Client: How does a helical binder hold a site made mostly of loops, where exposed backbone and charged groups lie among hydrophobic side chains? My target is a DUF397 domain-containing protein from Nocardia nova.

Target sequence: MSDMQKVDVSVWFKSTFSDHGNACVEVRICDHEVLVRDSKYVGDVAAQPMIAVRASRWHEFLETVAGRGAGGKDGLPLIDYRNDGSVSLSAGTVTLTYTRPEWDAFRDGIEHNEFDSVPSAA

Starting 68-residue minibinder: SREDRAQVLFNEYQDELQGIAKRGDAREYRRVAREGLRRLRALNRPHFLVFAIWNRRLYRRMRARAAQ

Modelled complex:
Amino acid sequence: MSDMQKVDVSVWFKSTFSDHGNACVEVRICDHEVLVRDSKYVGDVAAQPMIAVRASRWHEFLETVAGRGAGGKDGLPLIDYRNDGSVSLSAGTVTLTYTRPEWDAFRDGIEHNEFDSVPSAA
Amino acid sequence: SREDRAQVLFNEYQDELQGIAKRGDAREYRRVAREGLRRLRALNRPHFLVFAIWNRRLYRRMRARAAQ
Repeated sequence: MSDMQKVDVSVWFKSTFSDHGNACVEVRICDHEVLVRDSKYVGDVAAQPMIAVRASRWHEFLETVAGRGAGGKDGLPLIDYRNDGSVSLSAGTVTLTYTRPEWDAFRDGIEHNEFDSVPSAA
Repeated sequence: SREDRAQVLFNEYQDELQGIAKRGDAREYRRVAREGLRRLRALNRPHFLVFAIWNRRLYRRMRARAAQ
């Protein structure tokens, strides 16, 4: 289609429920995958660790985060609710660790459909 | 880079608007949101469209809380 421009573009954004500052789950929704990172990262931006979820599995992942899915299966990140209250998200060799308030803000955003769709190109 | 500038500006307005929304100051919110939309639009990057949606969601929630 000639009207399909490269404007299906992705931006790192956080839940409207997140506190301000660098303490949140950030998400970038792309055509084929959704990327997750930790806004607390300090260092070389090119080396920032990220977890990728296939776009076709994103809704299933969100349901798992919300407590409605099975979780931990092929192609989905593993969620570990740690004894110190933090939450770790793992895929392959990458682990992202969030405080419980950061994770809860992510869950609140999920419950309000903030991560369900890619913004339409104009 | 240009993308880095757009992402930084986007993040800064998100942070400022979240603080304003906690205070419930709708007039200040609208003023700052309009400024952010204008500046992000000028960068001609995808951040503008995402910001437009995101800030509207936050505004609606702030207004809903004020009505309770």

Consultant: The structures and binding effects discussed here are all computed, not measured. The binder faces the target with helices 1 and 3. Each variant is compared with the parent sequence, meaning the best design so far, and residues are the binder's unless called the target's.

Client: With methionine in place of Arg61, would the binder lose grip?

Consultant: Yes, its predicted grip loosens. On helix 3, Arg61 lies against target Thr16 and Phe17 and hydrogen-bonds to that threonine's backbone and side chain. Methionine touches the same residues without those bonds, which probably explains the loss. Arg61 stays.

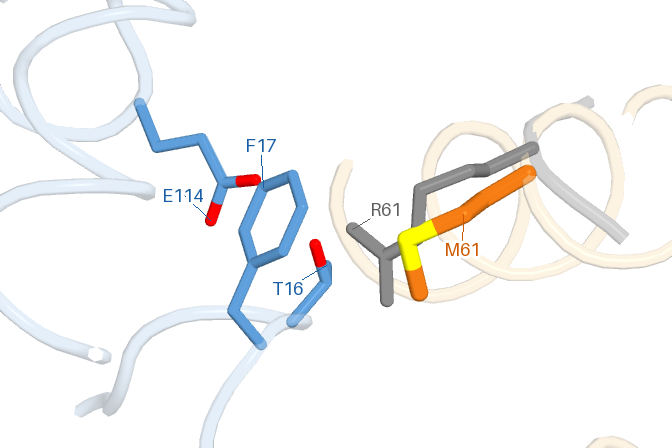
Methionine in place of Arg61, with the old side chain gray, the new one orange, and target Thr16, Phe17 and Glu114 blue. In every panel, a dashed line is a polar contact in that particular model; only those that persist from model to model count as bonds in the text.

Client: What do you predict for leucine in place of Trp54 with tyrosine in place of Leu58?

Consultant: Probably much weaker engagement. On helix 3, Leu54 touches target Pro119, giving up tryptophan's contact with target Thr16 and its hydrogen bond to the backbone of target Lys14. Tyr58 still meets target Thr16. The lost bond, the bulkier tyrosine or both could be responsible.

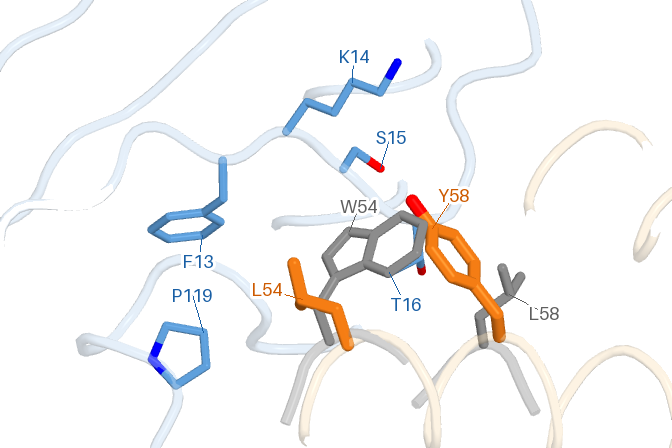
Leucine in place of Trp54 and tyrosine in place of Leu58, with target Lys14, Thr16 and Pro119.

Client: Does histidine in place of Arg57, with tryptophan in place of Arg61, enhance affinity over the parent sequence?

Consultant: No, predicted affinity is greatly diminished. Arg57 ordinarily bonds to the backbone of target Asn113 and rests against target Glu114, while Arg61 holds target Thr16. The variant cannot be placed reliably on the target, so its contacts are unknown.

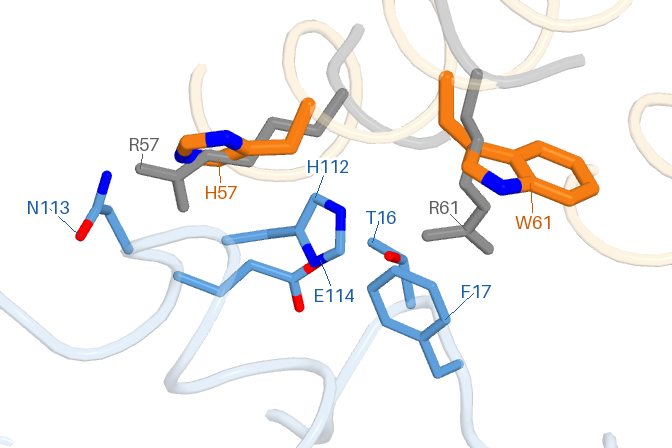
Histidine in place of Arg57 and tryptophan in place of Arg61, with target Thr16, Phe17, Asn113 and Glu114.

Client: Does binding rise with leucine in place of Val50 and lysine in place of Arg57?

Consultant: No, it is predicted to fall. Leu50 keeps valine's contacts with target Val11 and Phe13 but loses target Pro119. Lys57 keeps the backbone bond but loses target Glu114. Either loss along helix 3 could matter.

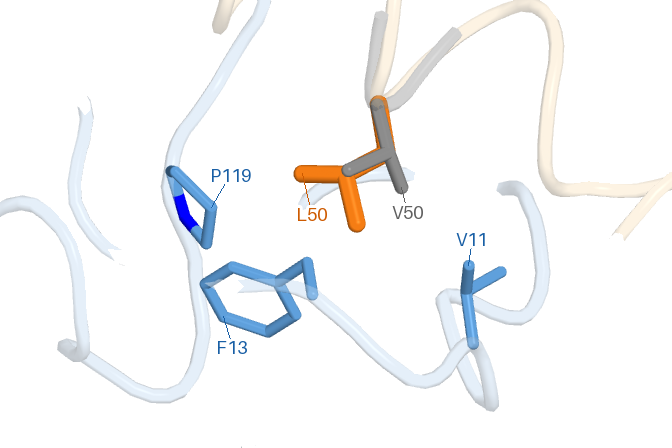
Leucine in place of Val50, with target Val11, Phe13 and Pro119.

Client: Do aspartate in place of His47 and isoleucine in place of Leu49 reduce affinity?

Consultant: Yes, they reduce computed affinity. Early in helix 3, position 47 still touches target Val11, while position 49 shifts from target Ala121 to target Val7. A carboxylate beside a hydrophobic valine may be unfavorable, but the substitutions' effects cannot be separated.

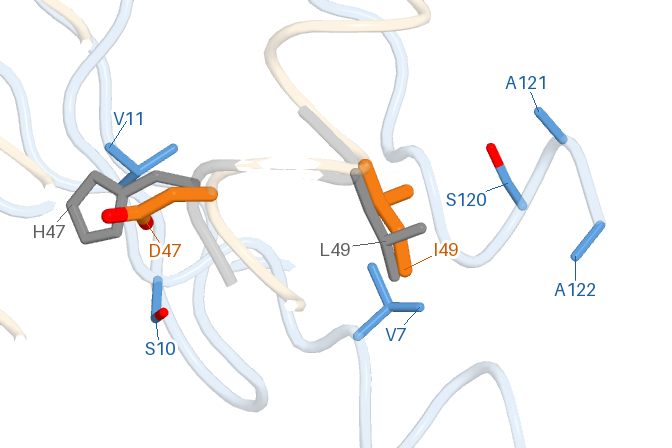
Aspartate in place of His47 and isoleucine in place of Leu49, with target Val7, Val11 and Ala121.

Client: True or false: methionine in place of Gln7 strengthens binding.

Consultant: False; modelled binding gets weaker. On helix 1, Gln7 rests against target Trp12 and hydrogen-bonds to its backbone. Methionine lacks the amide and finds no lasting contact, a likely reason for the decline.

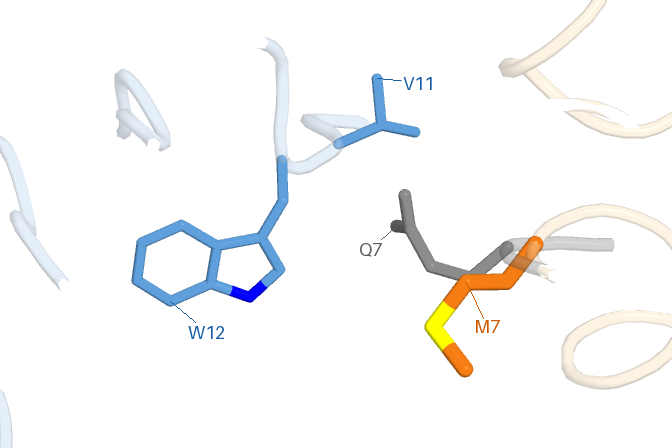
Methionine in place of Gln7, with target Val11 and Trp12.

Client: Would isoleucine in place of Arg61 loosen the grip?

Consultant: Yes, a looser grip is expected. Isoleucine keeps target Phe17 but loses target Thr16 altogether. As with methionine, hydrophobic contact seems a poor replacement for arginine's hydrogen bonds.

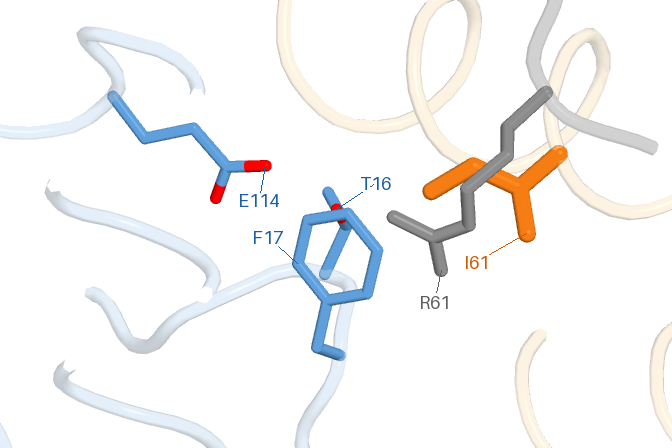
Isoleucine in place of Arg61, with target Thr16, Phe17 and Glu114.

Client: Predict the consequence of leucine in place of Gln18.

Consultant: Probably stronger engagement, and this variant becomes the parent sequence. On helix 1, Gln18 hydrogen-bonds to target Lys14 and the backbone of target Ser15 and Ser18. Leucine gives up these bonds, keeps contact with target His20 and nestles against target Ser18. Perhaps glutamine's bonds do not repay the cost of stripping water from its amide.

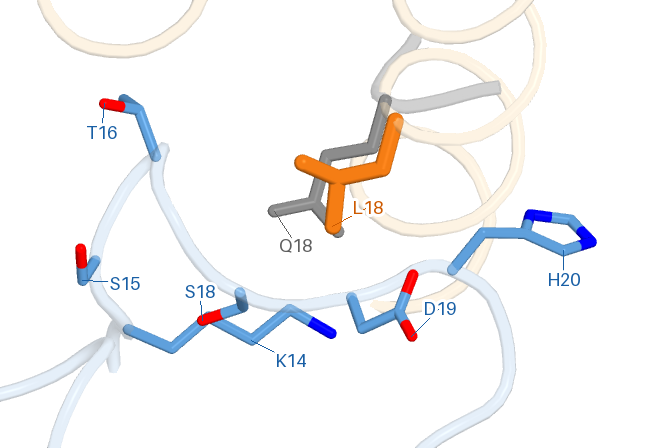
Leucine in place of Gln18, with target Lys14, Ser15, Ser18 and His20.

Client: Does glutamate in place of Arg61 enhance affinity over this parent sequence?

Consultant: No, predicted affinity is diminished. Glutamate touches target Phe17 but loses target Thr16. It reverses the charge and cannot donate hydrogen bonds, so the missing bonds again offer an explanation.

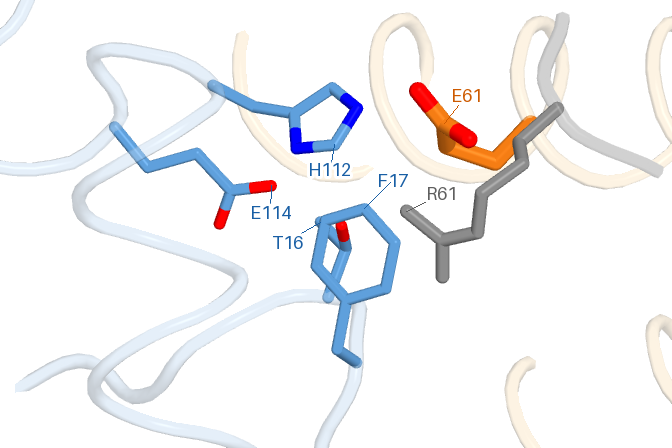
Glutamate in place of Arg61, with target Thr16, Phe17 and Glu114.

Client: Does binding rise with histidine in place of Gln7 and leucine in place of Gln14?

Consultant: No, computed binding stays about flat, and neither is kept. His7 loses the backbone bond and only grazes target Trp12 and Arg37. Leu14, also on helix 1, retains contact with target Lys14. It might offset a loss at position 7, but the contacts do not establish that.

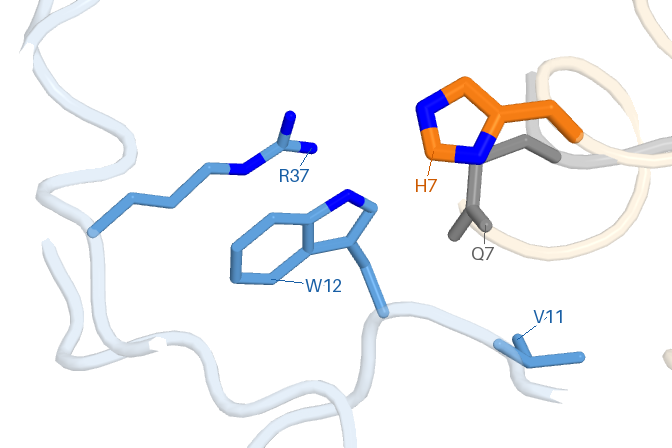
Histidine in place of Gln7, with target Trp12 and Arg37.

Client: Do arginine in place of Ala42 and aspartate in place of Asn44 reduce affinity?

Consultant: No, they raise predicted affinity, and both join Leu18 in the parent sequence. Position 42 on helix 2 and position 44 in the following loop make no stable target contact before or after. Elsewhere, Glu3 regains a salt bridge to target Arg28, while Phe10 and Pro46 lose target Val11. The contacts do not clearly explain the gain, and neither substitution can be credited alone.

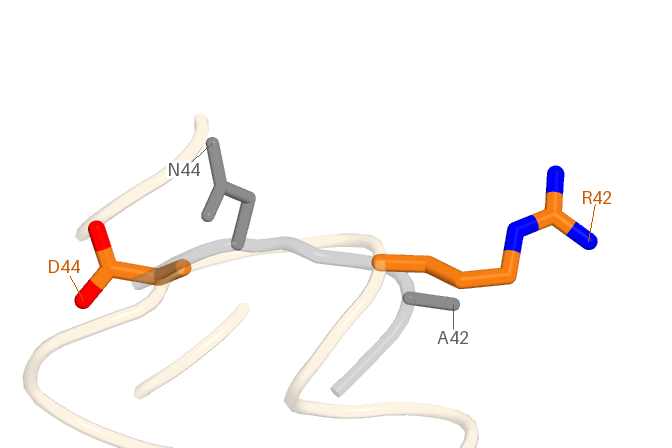
Arginine in place of Ala42 and aspartate in place of Asn44, with no target residue close enough to draw.

Client: True or false: leucine in place of Phe10 strengthens binding.

Consultant: False; binding is predicted to weaken. Phe10 reaches from helix 1 to target Phe13, whereas leucine only brushes target Trp12. The larger aromatic side chain seems better able to span the gap.

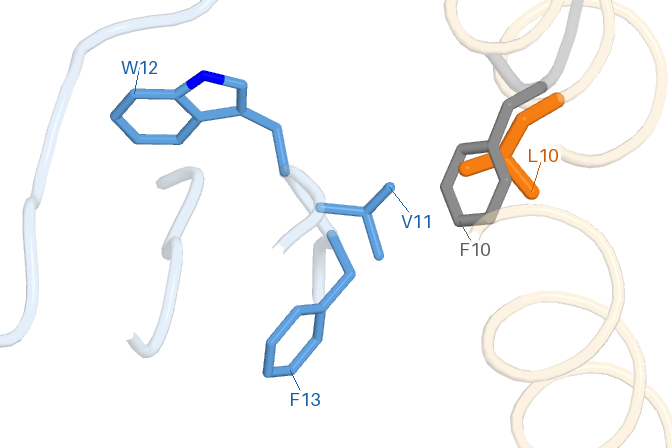
Leucine in place of Phe10, with target Trp12 and Phe13.

Client: Would a variant with arginine in place of Ile53 lose grip?

Consultant: No, its modelled grip stays about the same. On helix 3, arginine keeps isoleucine's contact with target Pro119, adds target Val118 and bonds to the backbone of target Ser117, while Glu3 loses its salt bridge. The added contacts bring no clear benefit, so Ile53 stays.

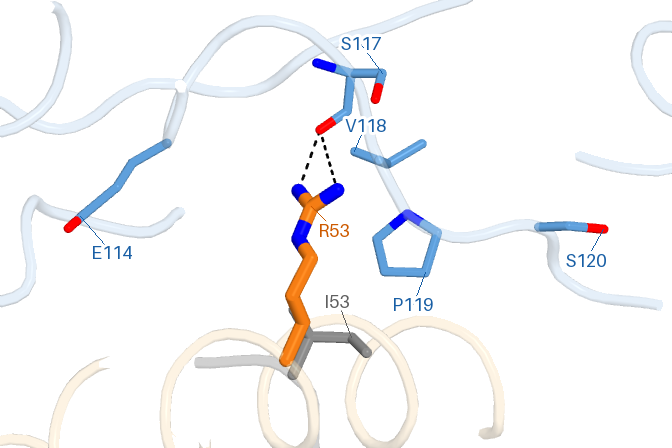
Arginine in place of Ile53, with target Ser117, Val118 and Pro119.

Client: What do you predict for aspartate in place of Lys22 with lysine in place of Arg57?

Consultant: Probably weaker engagement. Lys22 on helix 1 forms a salt bridge with target Asp19, and aspartate puts a like charge there instead. Lys57 trades contact with target Glu114 for a bond to the backbone of target Asn113. Repulsion is a plausible cause, though Lys57 may contribute.

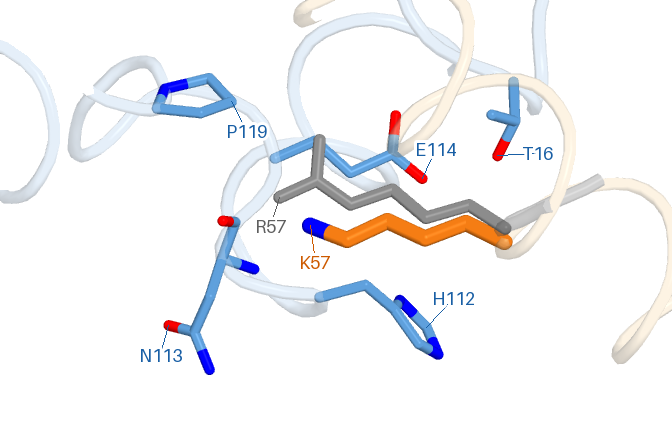
Lysine in place of Arg57, with target Asn113 and Glu114.

Client: Does alanine in place of both Gly19 and Arg60 enhance affinity?

Consultant: No, expected affinity is diminished. Gly19 on helix 1 skims target His20, while Ala19 has no lasting contact. Position 60 on helix 3 has none either way. Contacts elsewhere shift in both directions, leaving the cause unclear.

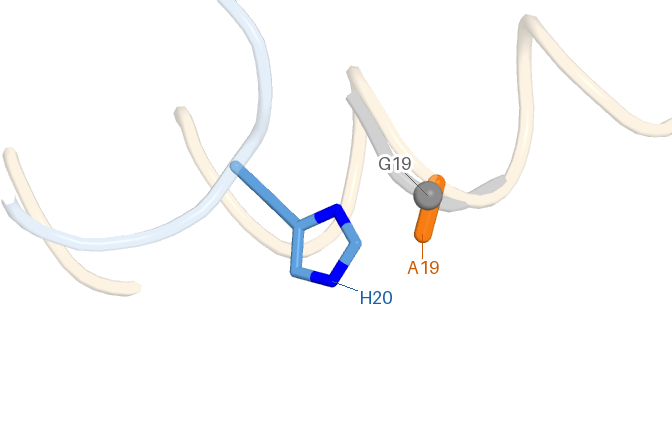
Alanine in place of Gly19, with target His20.

Client: Does binding rise with glutamine in place of Asp15 and histidine in place of Arg57?

Consultant: No, predicted binding falls sharply. On helix 1, Gln15 keeps aspartate's bond to the backbone of target Gly21 but swaps a bond to target His20 for one to target Lys14. His57 still touches target Glu114, though a shorter, mostly neutral side chain may suit that acidic neighbor less well.

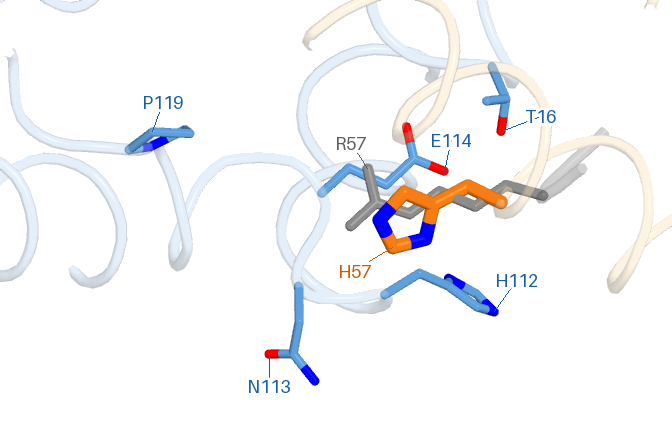
Histidine in place of Arg57, with target Asn113 and Glu114.

Client: Does glutamine in place of Asp15 reduce affinity when paired with valine in place of Ile53?

Consultant: No, computed affinity is left about as it is, and neither is kept. Here Gln15 touches target Gly21 without aspartate's hydrogen bonds. Val53 keeps target Pro119 and adds target Ser120 and Ala121. This suggests that His57 drives the previous variant's decline, unless valine is compensating here.

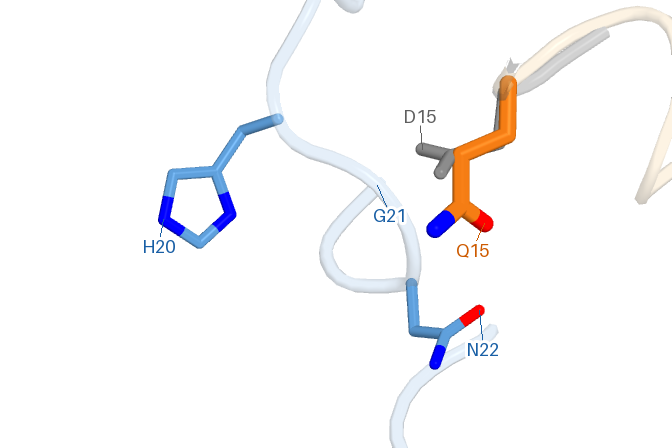
Glutamine in place of Asp15, with target His20 and Gly21.

Client: True or false: histidine in place of Leu58 strengthens binding.

Consultant: False; predicted binding gets far weaker. Histidine still meets target Thr16, while Arg57 loses target Glu114 and Arg61 forms a salt bridge with it. A polar ring may fit poorly where leucine sits, which would also be consistent with the Tyr58 variant.

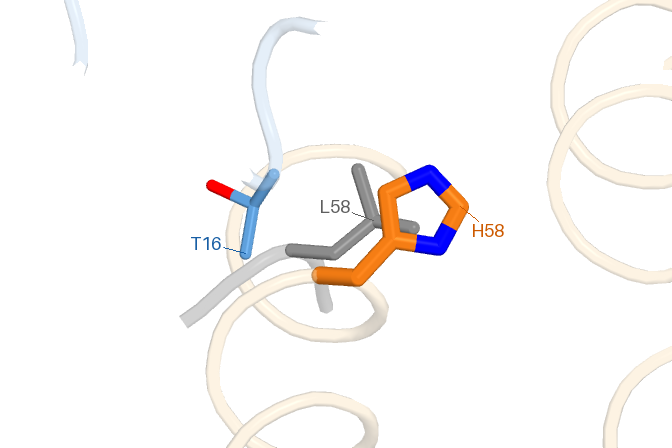
Histidine in place of Leu58, with target Thr16.

Client: Would leucine in place of Phe10 with isoleucine in place of Val50 loosen the grip?

Consultant: Yes, the modelled grip loosens. Leu10 again loses target Phe13. Ile50 keeps target Val11 and Phe13 but exchanges target Pro119 for target Val118. Leu10 is unfavorable alone, and Ile50 does not rescue it.

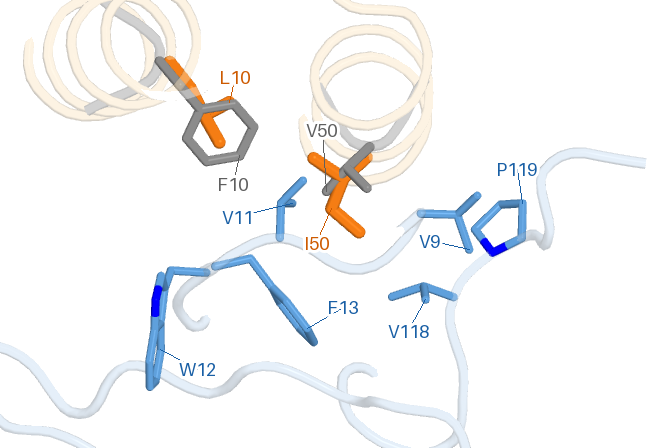
Leucine in place of Phe10 and isoleucine in place of Val50, with target Val11, Phe13, Val118 and Pro119.

Client: Which design comes out best overall?

Consultant: The one with leucine in place of Gln18, arginine in place of Ala42 and aspartate in place of Asn44. It is predicted to bind far better than the starting design, and its interface is modelled with confidence.

Final sequence: SREDRAQVLFNEYQDELLGIAKRGDAREYRRVAREGLRRLRRLDRPHFLVFAIWNRRLYRRMRARAAQ

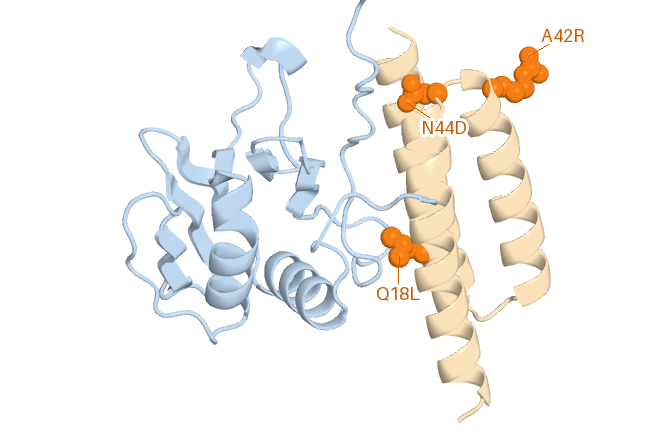
The whole final complex, with the target pale blue, the binder pale orange and the side chains that differ from the start as orange spheres.

Client: What does this target want from a binder?

Consultant: On helix 3, the predictions favor Trp54, Leu58 and Arg61 around target Thr16, with tryptophan and arginine donating hydrogen bonds and leucine supplying a nonpolar surface. They also favor Arg57 beside target Glu114 and a compact Val50 among target Val11, Phe13 and Pro119, although the evidence for positions 50, 54 and 57 comes only from paired substitutions.

On helix 1, they favor an amide at position 7 for the backbone of target Trp12, an aromatic ring at 10 for target Phe13, leucine at 18 against target His20, and probably a positive charge at 22 for target Asp19. Away from the interface, Arg42 and Asp44 are favored as a pair, while position 53 within it appears tolerant.

The predictions argue against removing Arg61's hydrogen bonds, putting polar rings at 57 or 58, or facing target Asp19 with another acid. They give no reason to add hydrogen bonds for their own sake, since a bond's value seems to depend on where it sits.